# Editing a minibinder against a helix-turn-helix regulator

A surface rich in charged and polar side chains is already well served by water. A binder has to displace that water and offer something in return. Which side chains can do so, and where? Here the target is a helix-turn-helix transcriptional regulator from Rhodobacterales, possibly a single domain of it, and the binder is a helical protein of 90 residues.

Target sequence: MNTIDSVVGKRIRASRRALGMSQADLGRAIGVRFQQVQKYETGANRVSASRLWAIADVLGVDVTQFFDGIEPVVASGVGKDARTRDTMSYLSDSEKLELVELFSALPSSQRQAVLAIIRSMADSEAHAALAAVT

Starting design: SILEVAISLLESLEDYAQALRSELARARRSGRSERDQRELEELIAKFERAAEQLQRRLQQGEISPESLARDIVEYEALKREASELMRRID

Structure prediction before any mutation:
């Protein structure tokens, strides 16, 4: 999911890696298993506000650093639309373009359902690809 | 984009290997069996080889949907192996 959670997760990862810390080191410091840290860093799990402060404290950074350059949807819609449009103009496949437009128009809960279906289909494709290789 | 997915996968492989290296260090300090330590070492090597191979293909511009699908399948299998091992050690 390419959201605020994803951006925050990437910044946590960048800050942790800059210190040479493993996900296990960070996990121990904040009381979670390293697999949970990986889910935070990839945006697969949302980080609660209290957890985010703990992470910032452990990493020695201001929690606001994880949000630098993130524009509120209301304040920055034009700029974000232009960037999204540039990415979409790179895609010449009309099917890909239509998918992005339809997905973007969905309410959040329906987007989650579509993602779950896509993940399930990707797992089936990965299994079939493995079987074809073996 | 496919390149963004490949870069994210590479980072995940590297981070997982580093986390397992931290677990290996703890296993050595706590006197875990040589079998447990060897299994951790072998698993770390699998993650590191997968990362090295993916990184090489990224540098050479040789990422395709097919190759990336195989990389993802391998990554998921390695994660399952790691989860099983960590459960036994815990």
């Amino acid at each position: 999911m390419n959201t605020i959670d994803s951006v925050v997760g990437k910044r946590i990862r960048a800050s942790r890696r800059a210190l040479g810390m493993s996900q296990a080191d960070l996990g121990r410091a904040i009381g979670v298993r390293f697999q949970q840290v990986q889910k935070y860093e990839t945006g697969a799990n949302r980080v609660s506000a209290s957890r985010l402060w703990a992470i910032a404290d452990v990493l020695g950074v201001d929690v606001t650093q994880f949000f630098d350059g993130i524009e509120p949807v209301v304040a920055s819609g034009v700029g974000k639309d232009a960037r999204t449009r540039d990415t979409m103009s790179y895609l010449s496949d009309s099917e890909k373009l239509e998918l992005v437009e339809l997905f973007s128009a969905l309410p959040s809960s329906q987007r989650q359902a579509v993602l779950a279906i896509i993940r399930s289909m990707a797992d089936s494709e990965a299994h079939a690809a493995l079987a074809a290789v073996t | 984009s496919i390149l963004e997915v490949a870069i994210s996968l590479l980072e995940s492989l590297e981070d997982y290997a580093q986390a397992l290296r931290s677990e290996l260090a703890r296993a050595r300090r706590s006197g875990r069996s040589e079998r447990d330590q060897r299994e951790l070492e072998e698993l770390i090597a699998k993650f590191e080889r997968a990362a090295e191979q993916l990184q090489r293909r990224l540098q050479q511009g040789e990422i395709s949907p097919e190759s990336l699908a195989r990389d993802i399948v391998e990554y998921e299998a390695l994660k399952r192996e790691a989860s099983e091992l960590m459960r036994r050690i815990d």

Every structure and outcome here comes from computational prediction, with nothing measured in an assay. Each candidate is made from the best design so far and compared with it. The starting design has no reliably predicted position on the target.

## E to D at position 14, A to L at position 19

Do these edits in binder helix 1 compromise predicted binding relative to the starting design?

Result: Yes, they compromise it. One shortens an acid and the other enlarges a small hydrophobic side chain. Neither design docks convincingly, so contacts cannot explain the difference. The starting design stays.

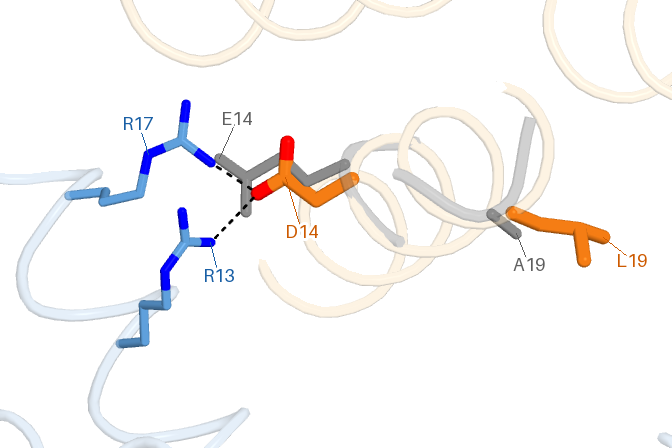
Binder edits E to D at position 14 and A to L at position 19 near target R13 and R17, with the old binder laid onto the new pose (old side chains gray, new ones orange, target residues blue). Here and below, any dashes link polar atoms that lie close in one sampled model; the description keeps to bonds found in a majority of the models.

## R to E at position 26, R to D at position 87

Does this candidate lose affinity for the target?

Result: No, it is predicted to gain affinity. A credible pose appears, with binder D87 in helix 3 forming a salt bridge to target R33. Binder E26 in helix 1 finds no lasting partner. Trading positive charges for negative ones plausibly suits an arginine-rich site, though neither edit is tested alone. Both are carried forward.

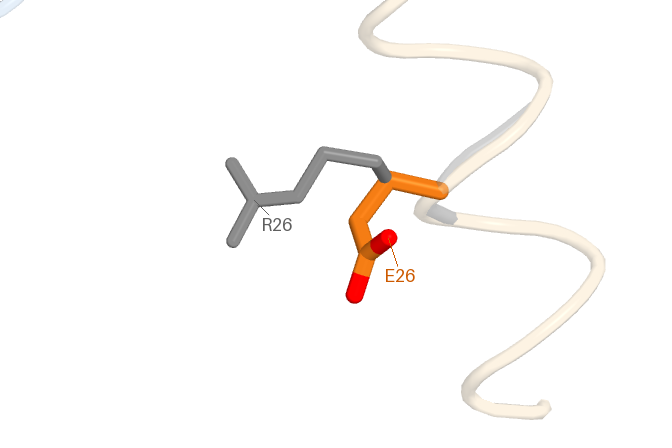
R to E at binder position 26, with the old binder laid onto the new pose and no target residue near enough to draw.

## D to Q at position 15, E to K at position 76

Are these edits likely to make the binder stickier?

Result: No, it is predicted to be far less sticky. Binder D15 in helix 1 had formed salt bridges with target R13, R16 and R17 and rested against Q23, despite the like charge of target E41 nearby. Binder E76 in helix 3 had no consistent contact. The pose is now uncertain, perhaps because glutamine lacks the charge those arginines pair with, although the new lysine may also contribute. Neither edit is kept.

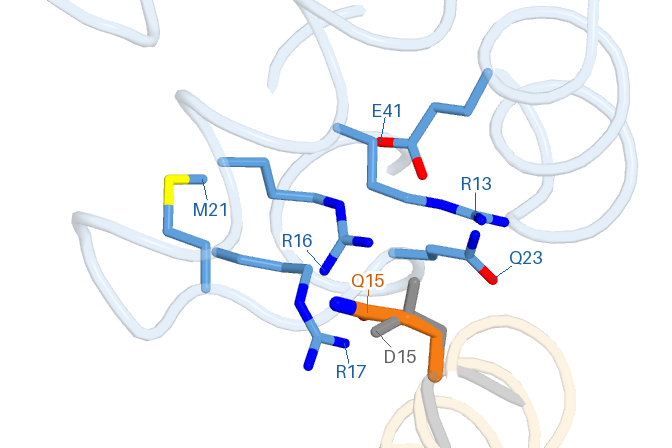
D to Q at binder position 15, laid onto the earlier pose among target R13, R16, R17, M21, Q23 and E41.

## D to I at position 15, P to A at position 65

Might this candidate be expected to bind more poorly?

Result: Yes, far poorer binding is expected, with no dependable pose. Isoleucine cannot replace the salt bridges of binder D15. Binder P65 in helix 3 had no regular target contact, though losing proline could alter the backbone. Removal of the acid is again the likelier cause, and both edits are dropped.

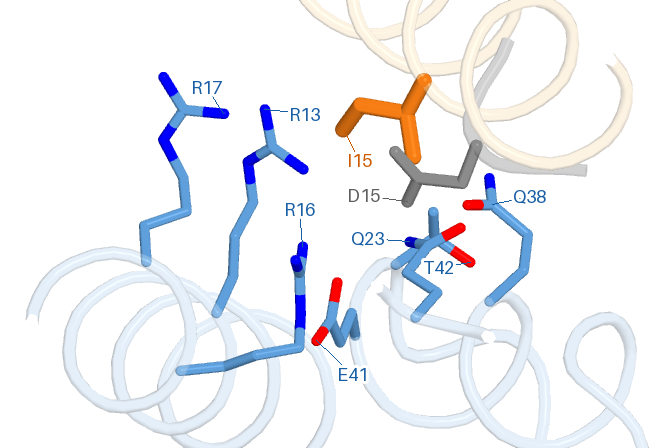
D to I at binder position 15, with target R13, R16, R17, Q23, Q38, E41 and T42.

## E to D at position 14, D to E at position 87

Does exchanging these acids compromise predicted binding relative to the best design so far?

Result: Yes, it does. Binder E14 had paired with target R17, and binder D87 with target R33, but the candidate cannot be placed with confidence. Both charges are preserved, which suggests that reach or geometry matters at one or both positions. The original acids stay.

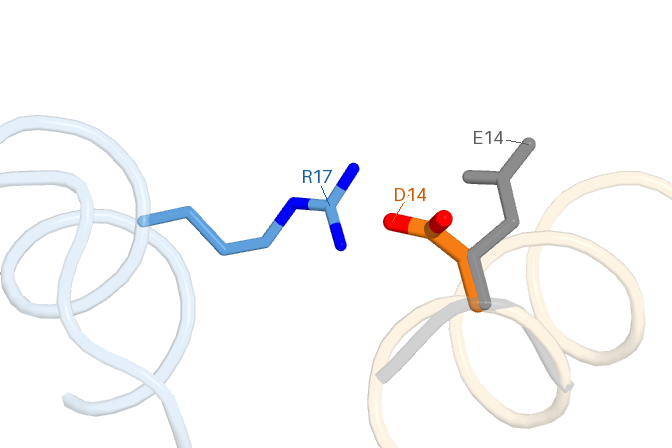
E to D at binder position 14, laid onto the earlier pose beside target R17.

## E to G at position 4

Does this candidate lose affinity for the target?

Result: No, predicted affinity is roughly preserved. Binder E4, near the start of helix 1, only grazed target K96. Glycine makes no lasting contact, and the pose shifts. Such a marginal contact seems dispensable, but the edit brings no clear gain and is not kept.

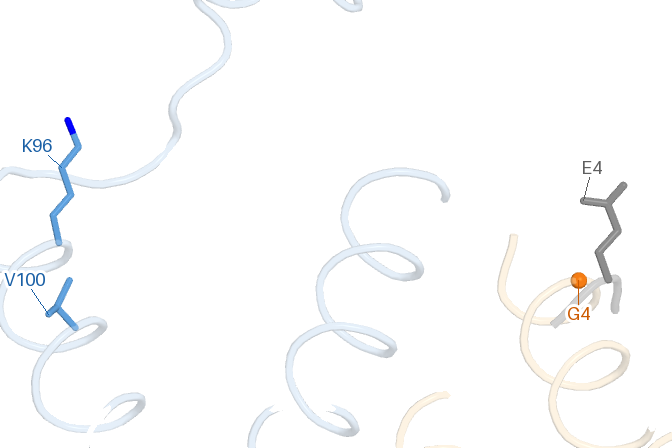
E to G at binder position 4, with target K96 and V100.

## S to E at position 8, V to I at position 73

Are these edits likely to make the binder stickier?

Result: Yes, it is predicted to be stickier. Binder E8 in helix 1 only brushes target R13, as serine did. Binder I73 in helix 3 just reaches target S120, where valine had no steady partner.

As the pose shifts, binder E11 gains a backbone hydrogen bond with target R13 and binder I72 settles against target I117, while binder E14 loses its salt bridge to target R17. The benefit may come from this repositioning or from extra negative charge near the arginines. Both edits are carried forward.

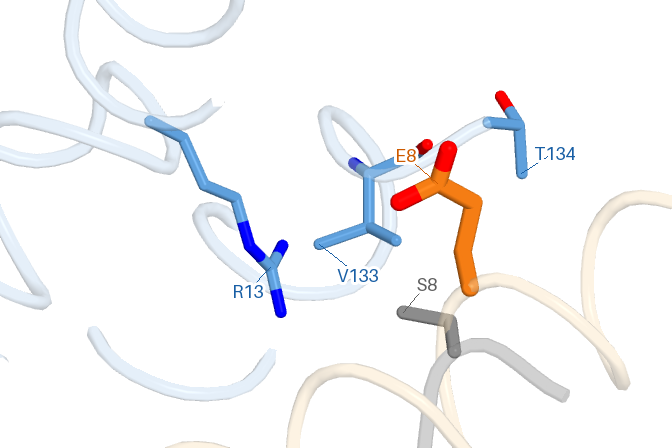
S to E at binder position 8, with target R13, V133 and T134.

## P to N at position 65, A to F at position 82

Might these edits in binder helix 3 be expected to weaken binding?

Result: Yes, much weaker binding is expected, and the docking becomes uncertain. Binder P65 had lightly touched target Q110, A113 and I117, and binder A82 had skimmed target Q35. Phenylalanine may be too bulky there, or losing proline may disturb the helix. The two effects cannot be separated, and both edits are discarded.

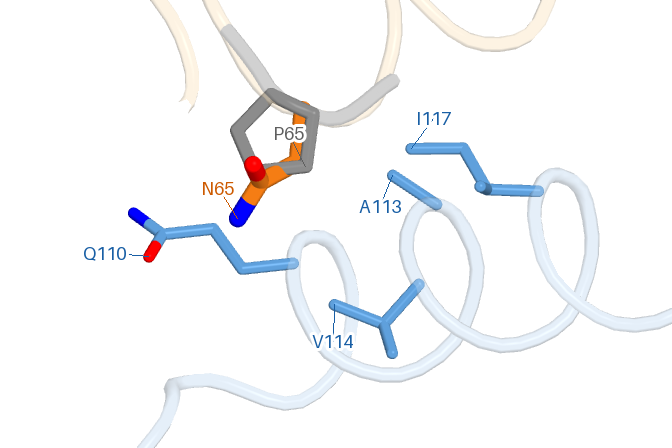
P to N at binder position 65, laid onto the earlier pose near target Q110, A113, V114 and I117.

## E to L at position 8, E to D at position 23

Do these edits compromise predicted binding relative to the best design so far?

Result: Yes, severely, leaving no trustworthy pose. Binder E8 had only slight contact with target R13. Binder E23, also in helix 1, lay against target A24 and F34 and formed a salt bridge with R28. Aspartate may be too short to do both jobs, while leucine removes a charge near an arginine. Neither edit is kept.

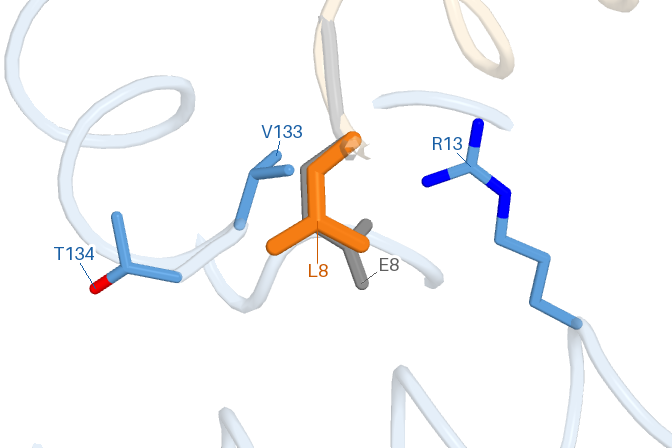
E to L at binder position 8, laid onto the earlier pose near target R13, V133 and T134.

## A to L at position 19

Does this candidate lose affinity for the target?

Result: Yes, a large loss is predicted. Binder A19 in helix 1 had nestled against target F34, and with leucine the binder has no convincing placement. This time the edit stands alone. Leucine is more hydrophobic, but it probably overfills a space that suits a methyl group. Alanine stays.

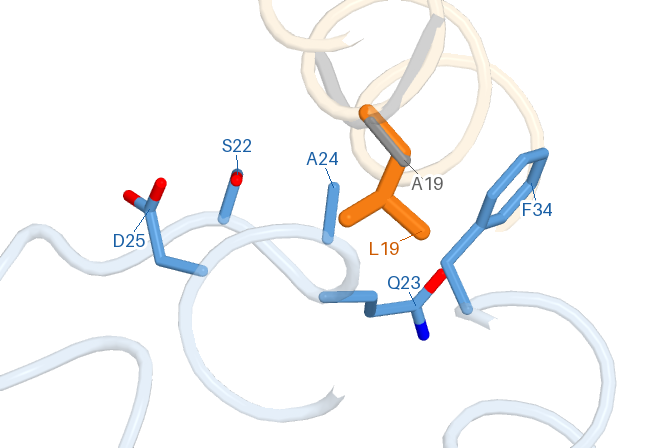
A to L at binder position 19, laid onto the earlier pose among target S22, Q23, A24, D25 and F34.

## Y to K at position 16, D to E at position 87

Are these edits likely to make the binder stickier?

Result: No, it is predicted to be much less sticky and loses its defined pose. Binder Y16 in helix 1 had leaned on target F34 and Q38. Lysine gives up that aromatic surface and brings positive charge to an already basic site. Lengthening binder D87 may also upset its pairing with target R33. Both edits are dropped.

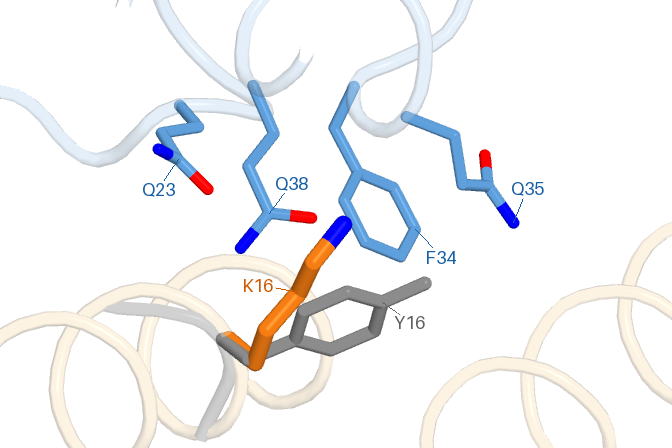
Y to K at binder position 16, laid onto the earlier pose near target Q23, F34, Q35 and Q38.

## E to M at position 8, D to Y at position 15

Might this candidate be expected to bind more poorly?

Result: Yes, far poorer binding is expected, with no reliable docking. It loses both the acid that brushed target R13 and the one that paired with target R13, R16 and R17. Every replacement of binder D15 has removed its charge and fared badly, which suggests the charge matters, though each came with a second edit. Both acids stay.

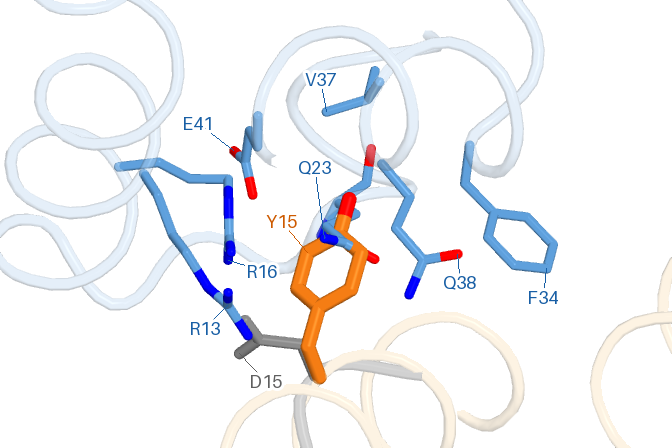
D to Y at binder position 15, laid onto the earlier pose among target R13, R16, Q23, F34, V37, Q38 and E41.

## E to D at position 23, S to T at position 83

Do these edits compromise predicted binding relative to the best design so far?

Result: Yes, greatly, and the pose is no longer clear. Binder S83 in helix 3 had only grazed target Q35, whereas binder E23 engaged target A24, R28 and F34. A second setback involving aspartate at position 23 points toward a need for glutamate's length, without proving it. Neither edit is kept.

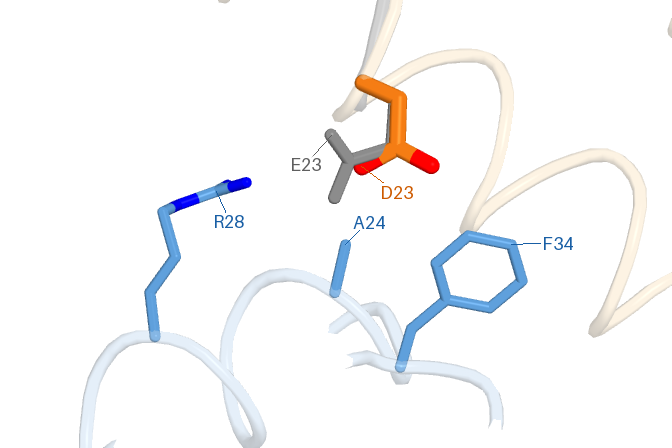
E to D at binder position 23, laid onto the earlier pose beside target A24, R28 and F34.

## S to H at position 22, R to L at position 80

Does this candidate lose affinity for the target?

Result: Yes, predicted affinity falls sharply and the placement becomes doubtful. Binder S22 in helix 1 had hydrogen bonded to target D25 and R28, while binder R80 in helix 3 scarcely reached target S124. A small hydroxyl can both donate and accept hydrogen bonds in tight quarters, where histidine may not fit. The leucine's share is unknown, and both edits are dropped.

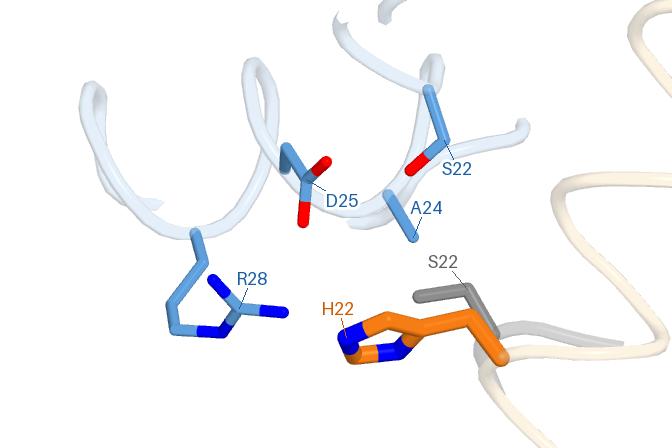
S to H at binder position 22, with target S22, A24, D25 and R28.

## Y to W at position 16, M to E at position 86

Are these edits likely to make the binder stickier?

Result: No, it is predicted to be far less sticky, with no settled pose. Binder Y16 and M86 had both rested against target F34, and M86 in helix 3 also made a backbone hydrogen bond with target R33. Tryptophan may crowd the space, and glutamate puts a charge beside a hydrophobic ring. Either could explain the loss, and neither is kept.

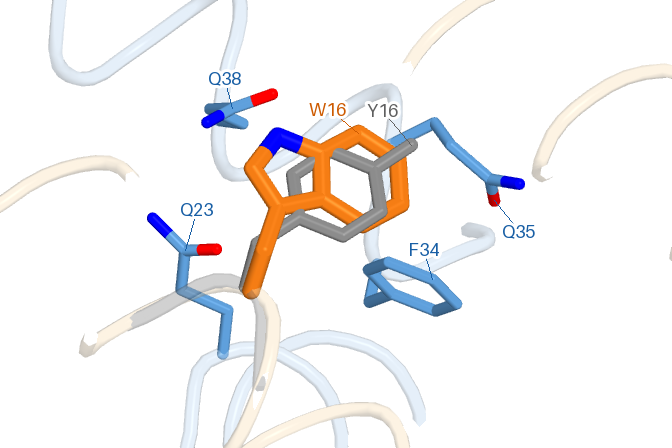
Y to W at binder position 16, laid onto the earlier pose near target Q23, F34, Q35 and Q38.

## A to T at position 82

Might this candidate be expected to bind more poorly?

Result: No, it should bind better, according to the prediction. Binder A82 only skimmed target Q35, whereas threonine sits against target F34. A modest increase in size seems to fill space that the much larger phenylalanine may have overfilled.

The pose also shifts. Binder E11 trades its backbone hydrogen bond with target R13 for a salt bridge, binder S12 loses its hydrogen bond to that arginine, and binder I72 leaves target I117. The edit is carried forward.

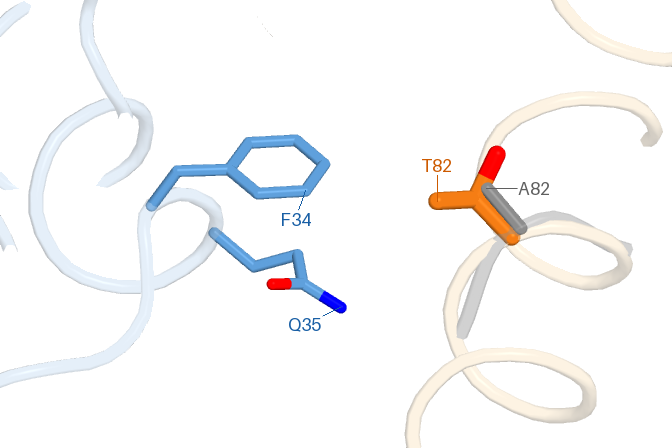
A to T at binder position 82, with the old binder laid onto the new pose near target F34 and Q35.

## E to I at position 11, Y to F at position 75

Do these edits compromise predicted binding relative to the best design so far?

Result: No, they improve it. Binder I11 in helix 1 lies against target R13, replacing a salt bridge. Binder F75 in helix 3 loses tyrosine's hydrogen bond to target Q38 and now only brushes it. The pose shifts, bringing binder Y16 against target Q35.

Exposed polar bonds compete with water, and arginine's carbon chain offers a packing surface, so a closer fit may outweigh the lost bonds. Neither edit can be credited alone, and both are carried forward.

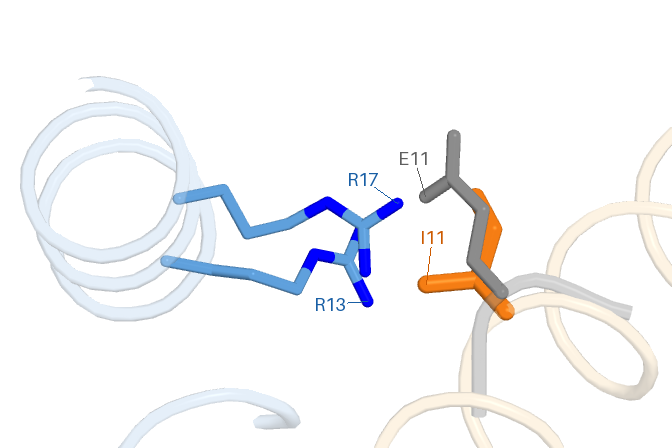
E to I at binder position 11, with target R13 and R17.

## V to A at position 5, L to Y at position 20

Does this candidate lose affinity for the target?

Result: Yes, a large loss is predicted, and no clear pose remains. Both edits lie in binder helix 1, where V5 had no persistent target contact and L20 pressed against target F34. Tyrosine may crowd that contact, although alanine could also weaken the binder's own packing. Neither edit is kept.

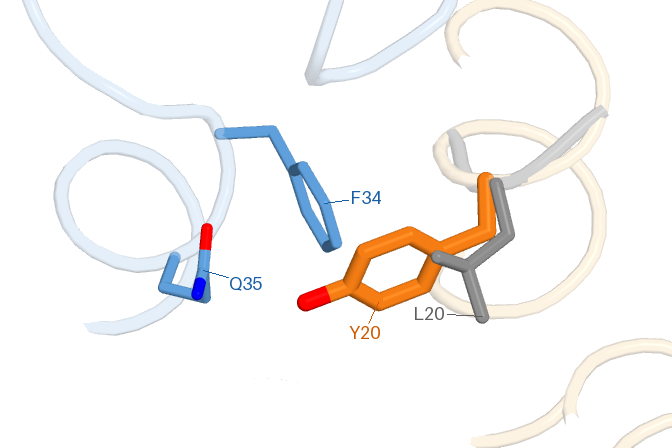
L to Y at binder position 20, laid onto the earlier pose beside target F34 and Q35.

## The best design and what this target favors

The best design overall is the candidate that introduced I11 and F75, and it also carries binder E8, E26, I73, T82 and D87. It is predicted to bind far better than the starting design, with a confidently modelled interface.

Final design: SILEVAIELLISLEDYAQALRSELAEARRSGRSERDQRELEELIAKFERAAEQLQRRLQQGEISPESLARDIIEFEALKRETSELMDRID

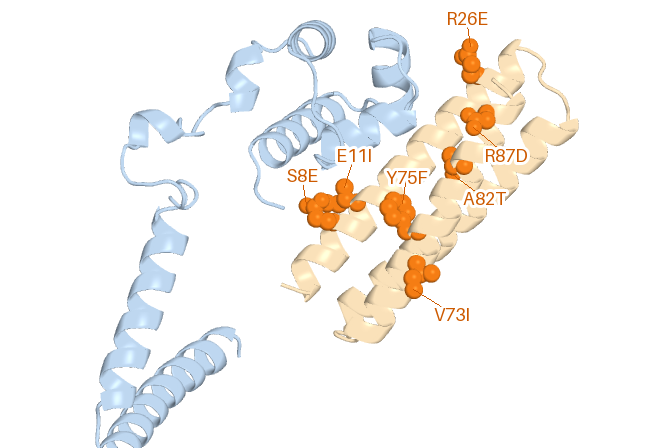
The whole final complex, with the target pale blue, the binder pale orange and side chains that differ from the start as orange spheres.

The predictions favor acids placed to meet the target's arginines. In the final model, binder E8 pairs with target R13, binder D15 with target R16 and R17, binder E23 with target R28, and binder D87 with target R33. Not every nearby position needs a charge, since binder I11 lies against target R13. The small hydroxyl of binder S22 hydrogen bonds to target D25 and R28, and binder Q18 rests against target S22.

They also favor a close fit around target F34, supplied by binder Y16, A19, L20, E23 and T82, with binder M86 making a backbone hydrogen bond to neighboring target R33. Size has the clearest evidence, from edits tested alone: alanine is preferred to leucine at binder position 19, and threonine to alanine at 82.

The predictions argue against removing the acid at binder position 15, changing acid length at 23 or 87, enlarging 22, and putting bulkier rings or new charges against target F34. These warnings come from paired edits, so they are less certain than the one against leucine at binder position 19.